# A minibinder on the surface of a GIY-YIG homing endonuclease

The surface covered on this GIY-YIG homing endonuclease from Nostocales is chemically mixed. An acidic loop leads into a short helix bearing isoleucine and alanines. Nearby lie polar loops, then a second helix that ends in a run of serines and lysines. The binder is a helical protein of 88 residues.

Target sequence: MNPKKEFNLSYLFRADDNYRIGNSVGFELDSEEAIAAEIQNPWVHVLNKESIQTSRYISFSTAIVIKGGGGSQKFTKKNKIFKVSWEALQQLETDGKIRIYTPEDVAEIISQSSKKKIRKKANDVKAAMEKNGEILIEGQIPGKVIVWAK

Starting binder: SEMSEEDREADREFRATIARLQRETEAMIVEVEAALAAGAGSEAEQARNRRLLRQLRALRKELGKVSSDLDHELRYLERLVEKFAGEL

Predicted structure:
């Protein structure tokens, strides 16, 4: 697996007031929870992230605040922000524990759909992710690599 | 919209892949069920087989729901079939 070398990132960030330090986040790639998740496609996750449906994916942001109002701090009611180093995530992906989806990765997946009406969504989904600095993670991030950002 | 011959071939290959994965998943379920009914293995191995059976049954259910507009999901399910087959 080739890491995404062109990303010059130090950390990814996520706001979650229910997170407890030391806990892992995400469903293991082969878990019952991942297999049975209501949202299985990454582009559906991006377009429906306010849904109460379970998802195979976790959204992270490339920064706490993104120019234009995006990022993890965008949700002002959420006060607990944690982070994971980009290097740790790339190692987890190399080890087969997670998969990392950039906006371009998700757009590529959409562009490979056999349905034209789905393929048409590729640019809108990519733009939405870029506006928020959004990176998706599939799989489980162990608690030992997660730290508070604020 | 019109289906090209390329589109028809892709759809046939997709359906064939689904059918193969369904057959392989069902065969694994039967094998794991038989092992559990026989009380085979250590308690740890039996616990692993019970978990695997739950995973396989979830996989069987998801394979019945996949459509050709979810190619990404098909690749995920295919990787799971390969992984679980290696665990038998």
């Amino acid at each position: 697996m080739n890491p995404k070398k062109e990303f010059n990132l130090s950390y990814l960030f996520r706001a979650d007031d229910n997170y407890r330090i030391g806990n892992s986040v995400g469903f293991e790639l082969d878990s019952e929870e991942a297999i049975a998740a209501e949202i299985q496609n990454p582009w559906v996750h991006v377009l429906n992230k306010e849904s109460i449906q379970t998802s195979r994916y976790i959204s992270f942001s490339t920064a706490i605040v993104i120019k234009g109002g995006g990022g993890s701090q965008k949700f002002t009611k959420k006060n607990k922000i944690f982070k994971v180093s980009w290097e740790a995530l790339q190692q987890l992906e190399t080890d087969g524990k997670i998969r990392i989806y950039t906006p371009e990765d998700v757009a590529e997946i959409i562009s490979q759909s056999s349905k034209k009406k789905i393929r048409k969504k590729a640019n809108d989904v990519k733009a939405a992710m870029e506006k928020n600095g959004e990176i998706l993670i599939e799989g489980q991030i162990p608690g030992k690599v997660i730290v508070w950002a604020k | 919209s019109e289906m090209s011959e390329e589109d028809r071939e892709a759809d046939r290959e997709f359906r064939a892949t689904i059918a193969r994965l369904q057959r392989e998943t069902e065969a694994m379920i039967v094998e794991v069920e038989a092992a559990l009914a026989a009380g085979a293995g250590s308690e740890a191995e039996q616990a692993r087989n019970r978990r695997l059976l739950r995973q396989l049954r979830a996989l069987r259910k998801e394979l019945g729901k996949v459509s050709s507009d979810l190619d990404h999901e098909l690749r995920y399910l295919e990787r799971l079939v390969e992984k679980f087959a290696g665990e038998l």

All structures and outcomes here are computed predictions, with nothing measured in a laboratory. Each step mutates the current lead, the best design so far, and a mutation is carried forward only when its variant takes the lead.

## Around target Ile118 and Asp30

The first step, D69F, replaces a binder loop aspartate that rests against target Ile118. It likely makes the binder much looser than the current lead, here the starting design. The variant cannot be placed reliably on the target, so its contacts are unknown. A bulky nonpolar ring may suit this lysine-rich stretch poorly.

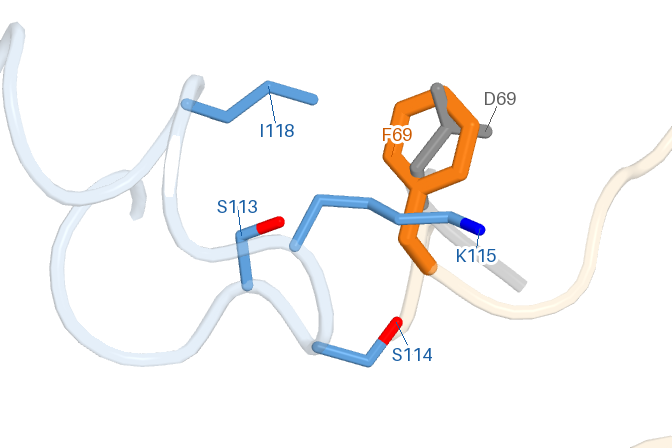
D69F laid onto the earlier pose, with the old side chain gray, the new one orange, and target Ser113, Ser114, Lys115 and Ile118 blue. Here and below, any dashes link polar atoms that lie close in one sampled model; the description keeps to bonds found in a majority of the models.

Q55H alters a glutamine in binder helix 2 that hydrogen-bonds to the backbone of target Asp30. The variant should bind far less tightly than the current lead. No trustworthy pose emerges, perhaps because a rigid imidazole cannot put a donor where the flexible amide does.

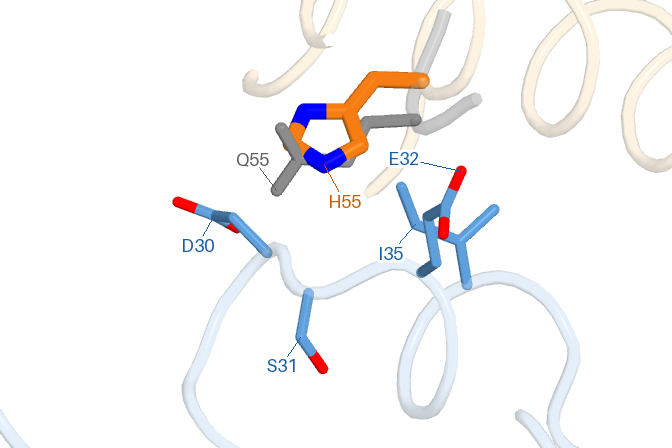
Q55H with target Asp30, Ser31, Glu32 and Ile35.

L80P replaces a leucine in binder helix 3 that lies against target Asp30 and Ile35. Set against the current lead, the prediction is far worse. The binding mode becomes uncertain. Proline probably distorts the helix as well as removing nonpolar contact.

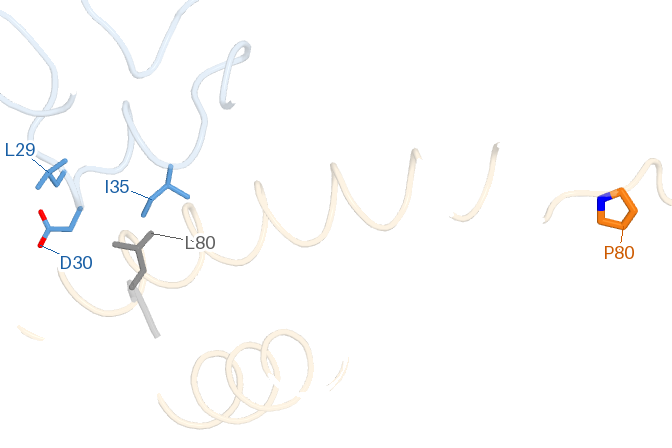
L80P overlaid on the earlier pose, with target Leu29, Asp30 and Ile35.

Y76I changes a tyrosine on the same helix that leans on target Arg56 and hydrogen-bonds to the backbone of target Leu29. The mutation likely gives a much looser binder than the current lead. Again the placement is unreliable. Isoleucine lacks both the flat ring and the hydroxyl, and either loss could matter.

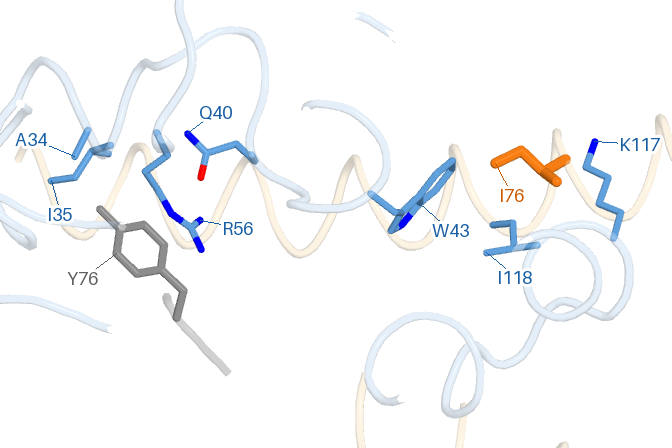
Y76I overlaid on the earlier pose, with target residues including Ile35, Gln40, Trp43 and Arg56.

## The target's Ser114 loop and Arg56 patch

The next step combines M3E and D71E. Binder Met3, in helix 1, has no stable target contact, while Asp71, in helix 3, only grazes target Gln112, Ser113 and Ser114. The variant should bind more tightly than the current lead, and both mutations are carried forward.

Binder Glu71 now rests on target Ser114 and hydrogen-bonds to its side chain and backbone, while binder Glu3 remains unengaged. Binder His72 also gains contact with target Trp43, and binder Tyr76 a hydrogen bond to target Asp30. The longer reach at position 71 is a plausible cause, but neither mutation is tested alone.

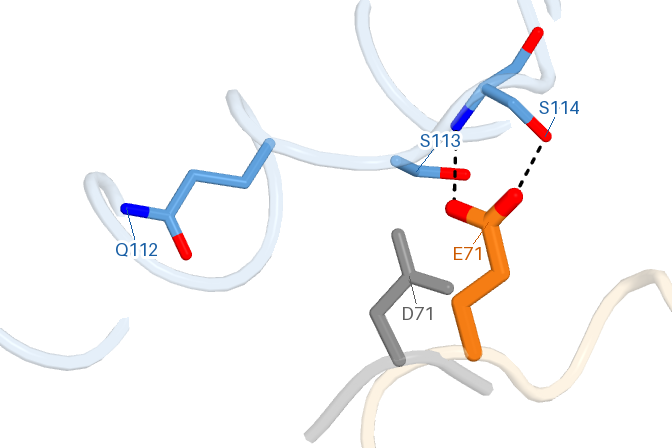
D71E with target Gln112, Ser113 and Ser114.

F14H replaces a phenylalanine in binder helix 1 that has no lasting contact with the target. Compared with the current lead, the computed result is better, and the variant takes the lead. The histidine just brushes target Ser114, while binder Glu71 loses its packing there. A more polar ring may suit the serine loop, though these contacts do not explain the gain.

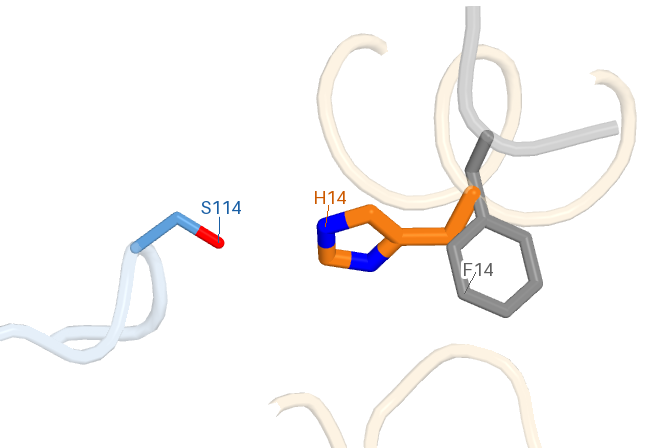
F14H with target Ser114.

H72A removes a ring from binder helix 3 that touches target Asn41, Pro42 and Ile109 and hydrogen-bonds to target Arg56 and Tyr57. It likely leaves the binder neither tighter nor looser than the current lead. Alanine only skims target Asn41, and binder Glu71 settles back against target Ser114. The histidine's many contacts apparently bring little net benefit.

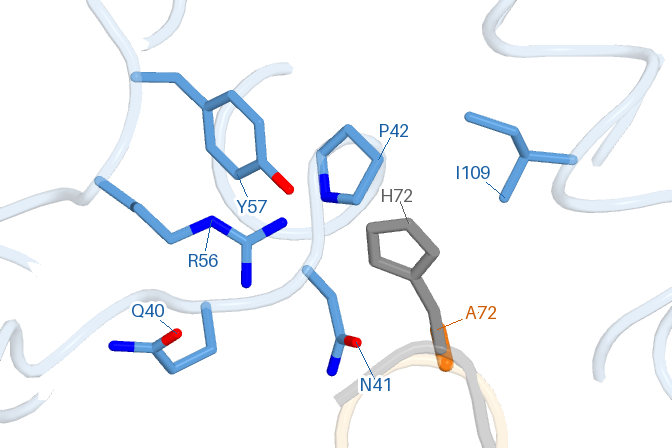
H72A with target Gln40, Asn41, Pro42, Arg56, Tyr57 and Ile109.

D11E and H72N together change that same histidine and a helix 1 aspartate that forms a salt bridge with target Lys115. This variant should bind much less tightly than the current lead. Binder Glu11 scarcely meets the lysine, binder Asn72 keeps only target Ile109, and binder Arg75 gains a hydrogen bond to target Gln112. Since alanine is tolerated at position 72, the lost salt bridge is a reasonable suspect, but asparagine could carry a penalty of its own.

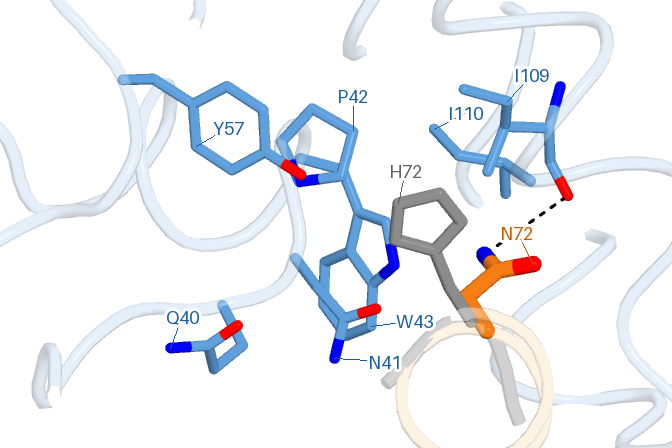
H72N with target residues including Asn41, Pro42, Tyr57 and Ile109.

Y76R replaces the binder tyrosine that now hydrogen-bonds to target Asp30 and still lies on target Arg56. With the current lead as reference, the prediction is far worse. The new arginine touches and hydrogen-bonds to target Gln40, but also brings its positive charge against Arg56. Binder Lys83 and Glu87 come close to target Asp30, and binder Glu71 and His72 each lose a hydrogen bond, to target Ser114 and Tyr57 respectively. Repulsion may contribute, although the isoleucine result suggests that losing tyrosine is costly in itself.

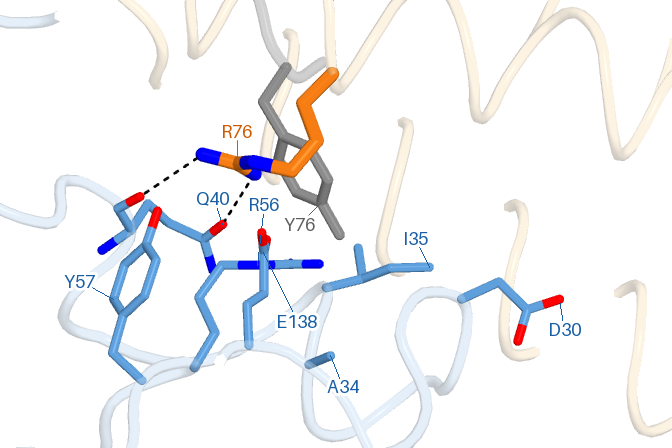
Y76R with target residues including Asp30, Gln40, Arg56 and Tyr57.

## Binder helix 2 and the target's Glu32–Ile35 face

R54Y replaces a binder arginine that lies along target Glu32 and forms a salt bridge with it. It likely makes the binder far looser than the current lead. Tyrosine hardly touches the glutamate, suggesting that this position depends on a long, positively charged side chain.

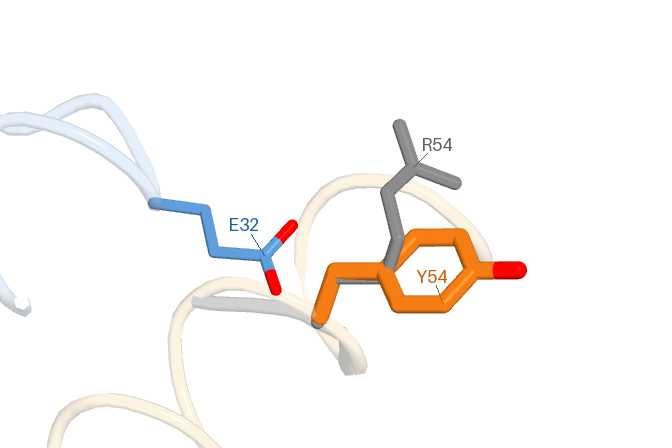
R54Y with target Glu32.

A47R changes a binder alanine with no regular partner on the target. The variant should bind about as well as the current lead. The arginine finds no partner either, so added positive charge seems to offer little without an acid to pair with.

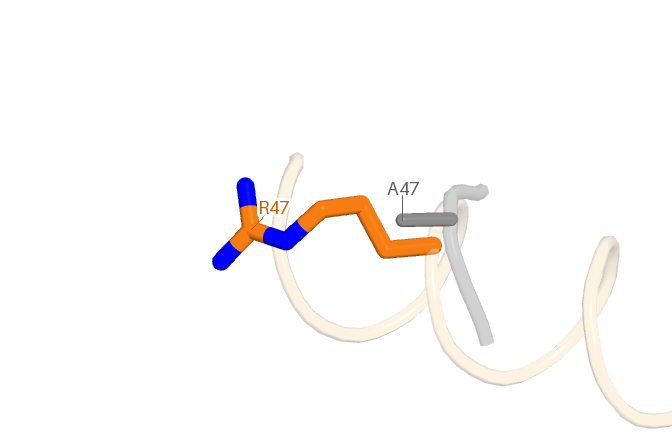
A47R, with no target residue close enough to draw.

Q55N shortens the binder glutamine that hydrogen-bonds to the backbone of target Asp30 and now also touches target Ile35. Relative to the current lead, the modelled outcome is far worse. Asparagine makes only glancing contact with target Asp30, Ser31, Glu32 and Ile35. Together with Q55H, this suggests that the site needs an amide at glutamine's full reach.

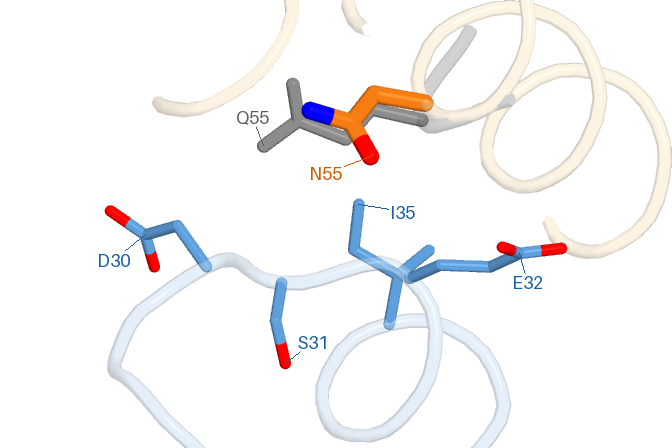
Q55N with target Asp30, Ser31, Glu32 and Ile35.

E62Q neutralizes a binder glutamate resting on target Ile35 and Ala36. It likely makes the binder tighter than the current lead, and it is carried forward. The glutamine hydrogen-bonds to the backbone of target Ile35 and Ala37 and fits against target Ile35 and Gln40, although binder His72 loses its bond to target Tyr57. The probable advantage is that an amide can donate hydrogen bonds to backbone carbonyls, which a carboxylate cannot.

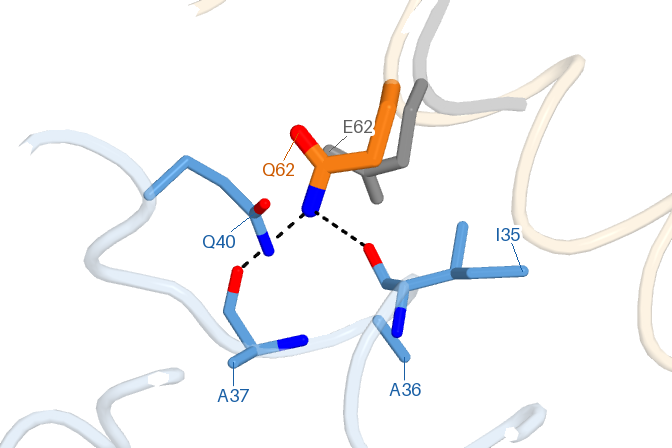
E62Q with target Ile35, Ala36, Ala37 and Gln40.

E45Q makes the same exchange at a binder glutamate without persistent target contact. The variant should bind about as tightly as the current lead. Binder Asp69 gains packing against target Lys115, but the new amide engages nothing on the target, which presumably explains its lack of effect.

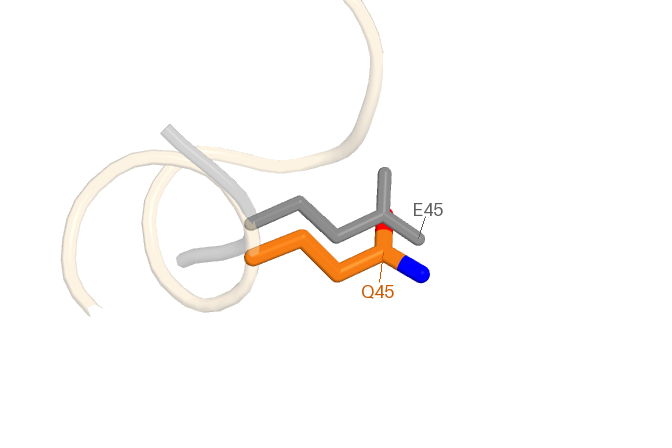
E45Q, with no target residue near enough to show.

## The binder's connecting loop and helix 1

L70Q replaces a binder loop leucine that lightly touches target Asn41. Against the current lead, the prediction is roughly equivalent. The glutamine holds no target contact. Binder Asp69 trades a salt bridge with target Lys117 for packing against target Lys115, and binder Gln55 slips off target Ile35. Meanwhile, binder His72 regains its bond to target Tyr57 and binder Glu73 meets target Asn41. These shifts may offset one another.

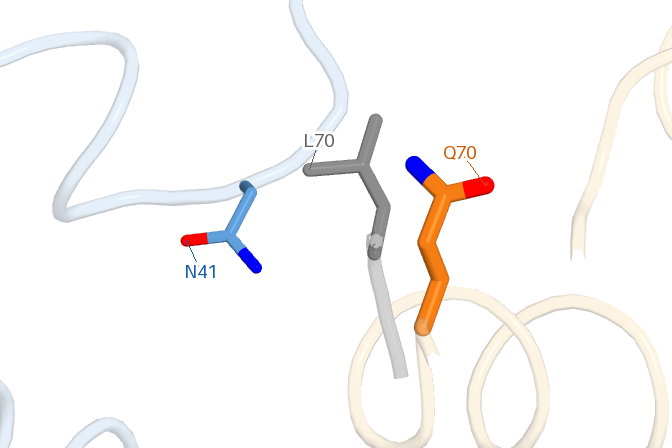
L70Q with target Asn41.

E13R and E33R reverse two charges on binder helix 1, neither in sustained contact with the target. Together they likely leave binding neither tighter nor looser than in the current lead. Binder Asp69 makes the same trade of lysines, and binder Arg75 gains a hydrogen bond to target Gln112. Neither new arginine engages the target, which is probably why the pair is tolerated.

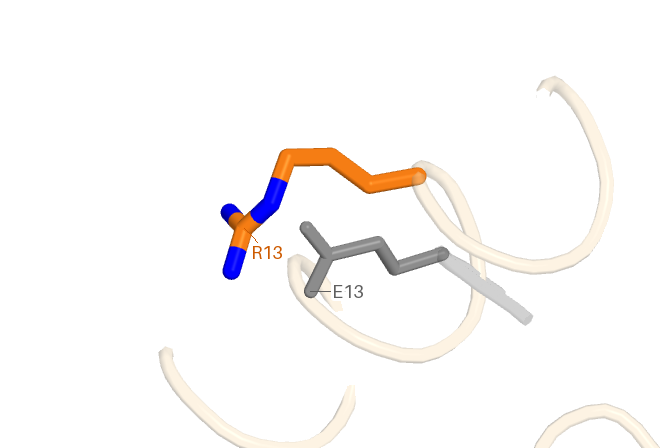
E13R, with no target residue close enough to draw.

A16E replaces an alanine on the same helix that also lacks a steady target partner. The variant should bind about as well as the current lead. The glutamate stays clear of the interface, and binder Asp69 loses its salt bridge to target Lys117, apparently at little cost.

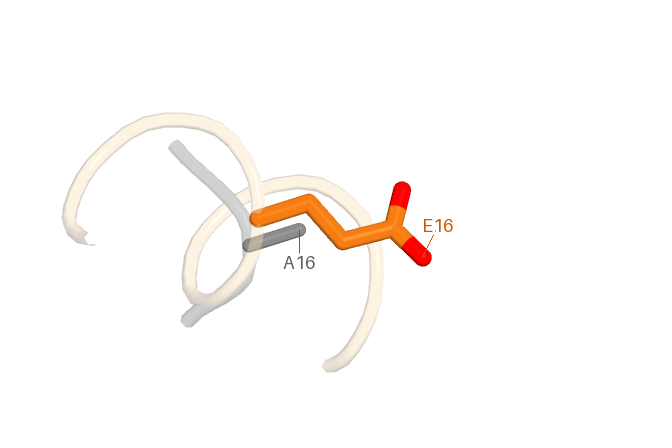
A16E, with no target residue near enough to show.

## The interface as a whole

The best design carries M3E, F14H, E62Q and D71E. It is predicted to be far better than the start, and its interface is modelled with confidence.

Final binder: SEESEEDREADREHRATIARLQRETEAMIVEVEAALAAGAGSEAEQARNRRLLRQLRALRKQLGKVSSDLEHELRYLERLVEKFAGEL

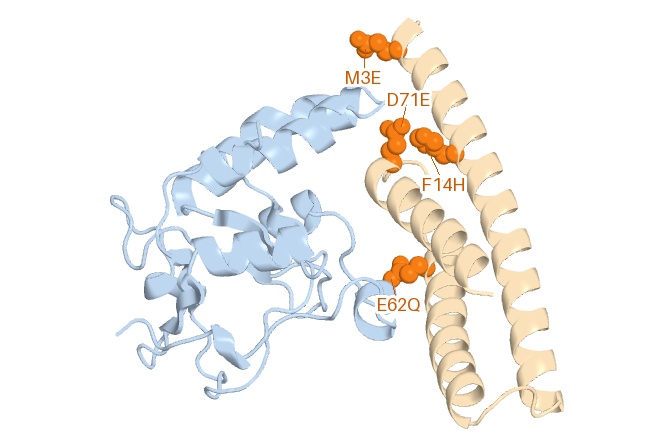
The final complex, with the target pale blue, the binder pale orange and the side chains that differ from the start as orange spheres.

On the target's acidic face, the predictions favor a binder arginine at 54 to pair with target Glu32, and glutamines at 55 and 62 to reach the target backbone. Binder Ala58, Leu80 and Phe84 give target Ile35 a nonpolar cover, while binder Arg79 and Lys83 pair with target Asp30. Of these supporting positions only 80 is tested, and only with proline. Binder position 76 favors tyrosine against target Arg56.

Along the target's serines and lysines, the predictions favor acidic side chains. Binder Asp69 bridges target Lys115 and Lys117, binder Asp11 pairs with target Lys115, and binder Glu71 hydrogen-bonds to target Ser113 and Ser114, though the evidence for 11 and 71 comes from paired mutations. Histidine is preferred to phenylalanine at binder position 14.

The changes to avoid in the binder, by these predictions, are tyrosine at 54, histidine or asparagine at 55, phenylalanine at 69, isoleucine or arginine at 76, proline at 80, and D11E combined with H72N. Position 72 tolerates alanine despite its place in the interface, and the charge changes tried solely outside the contact surface make little predicted difference.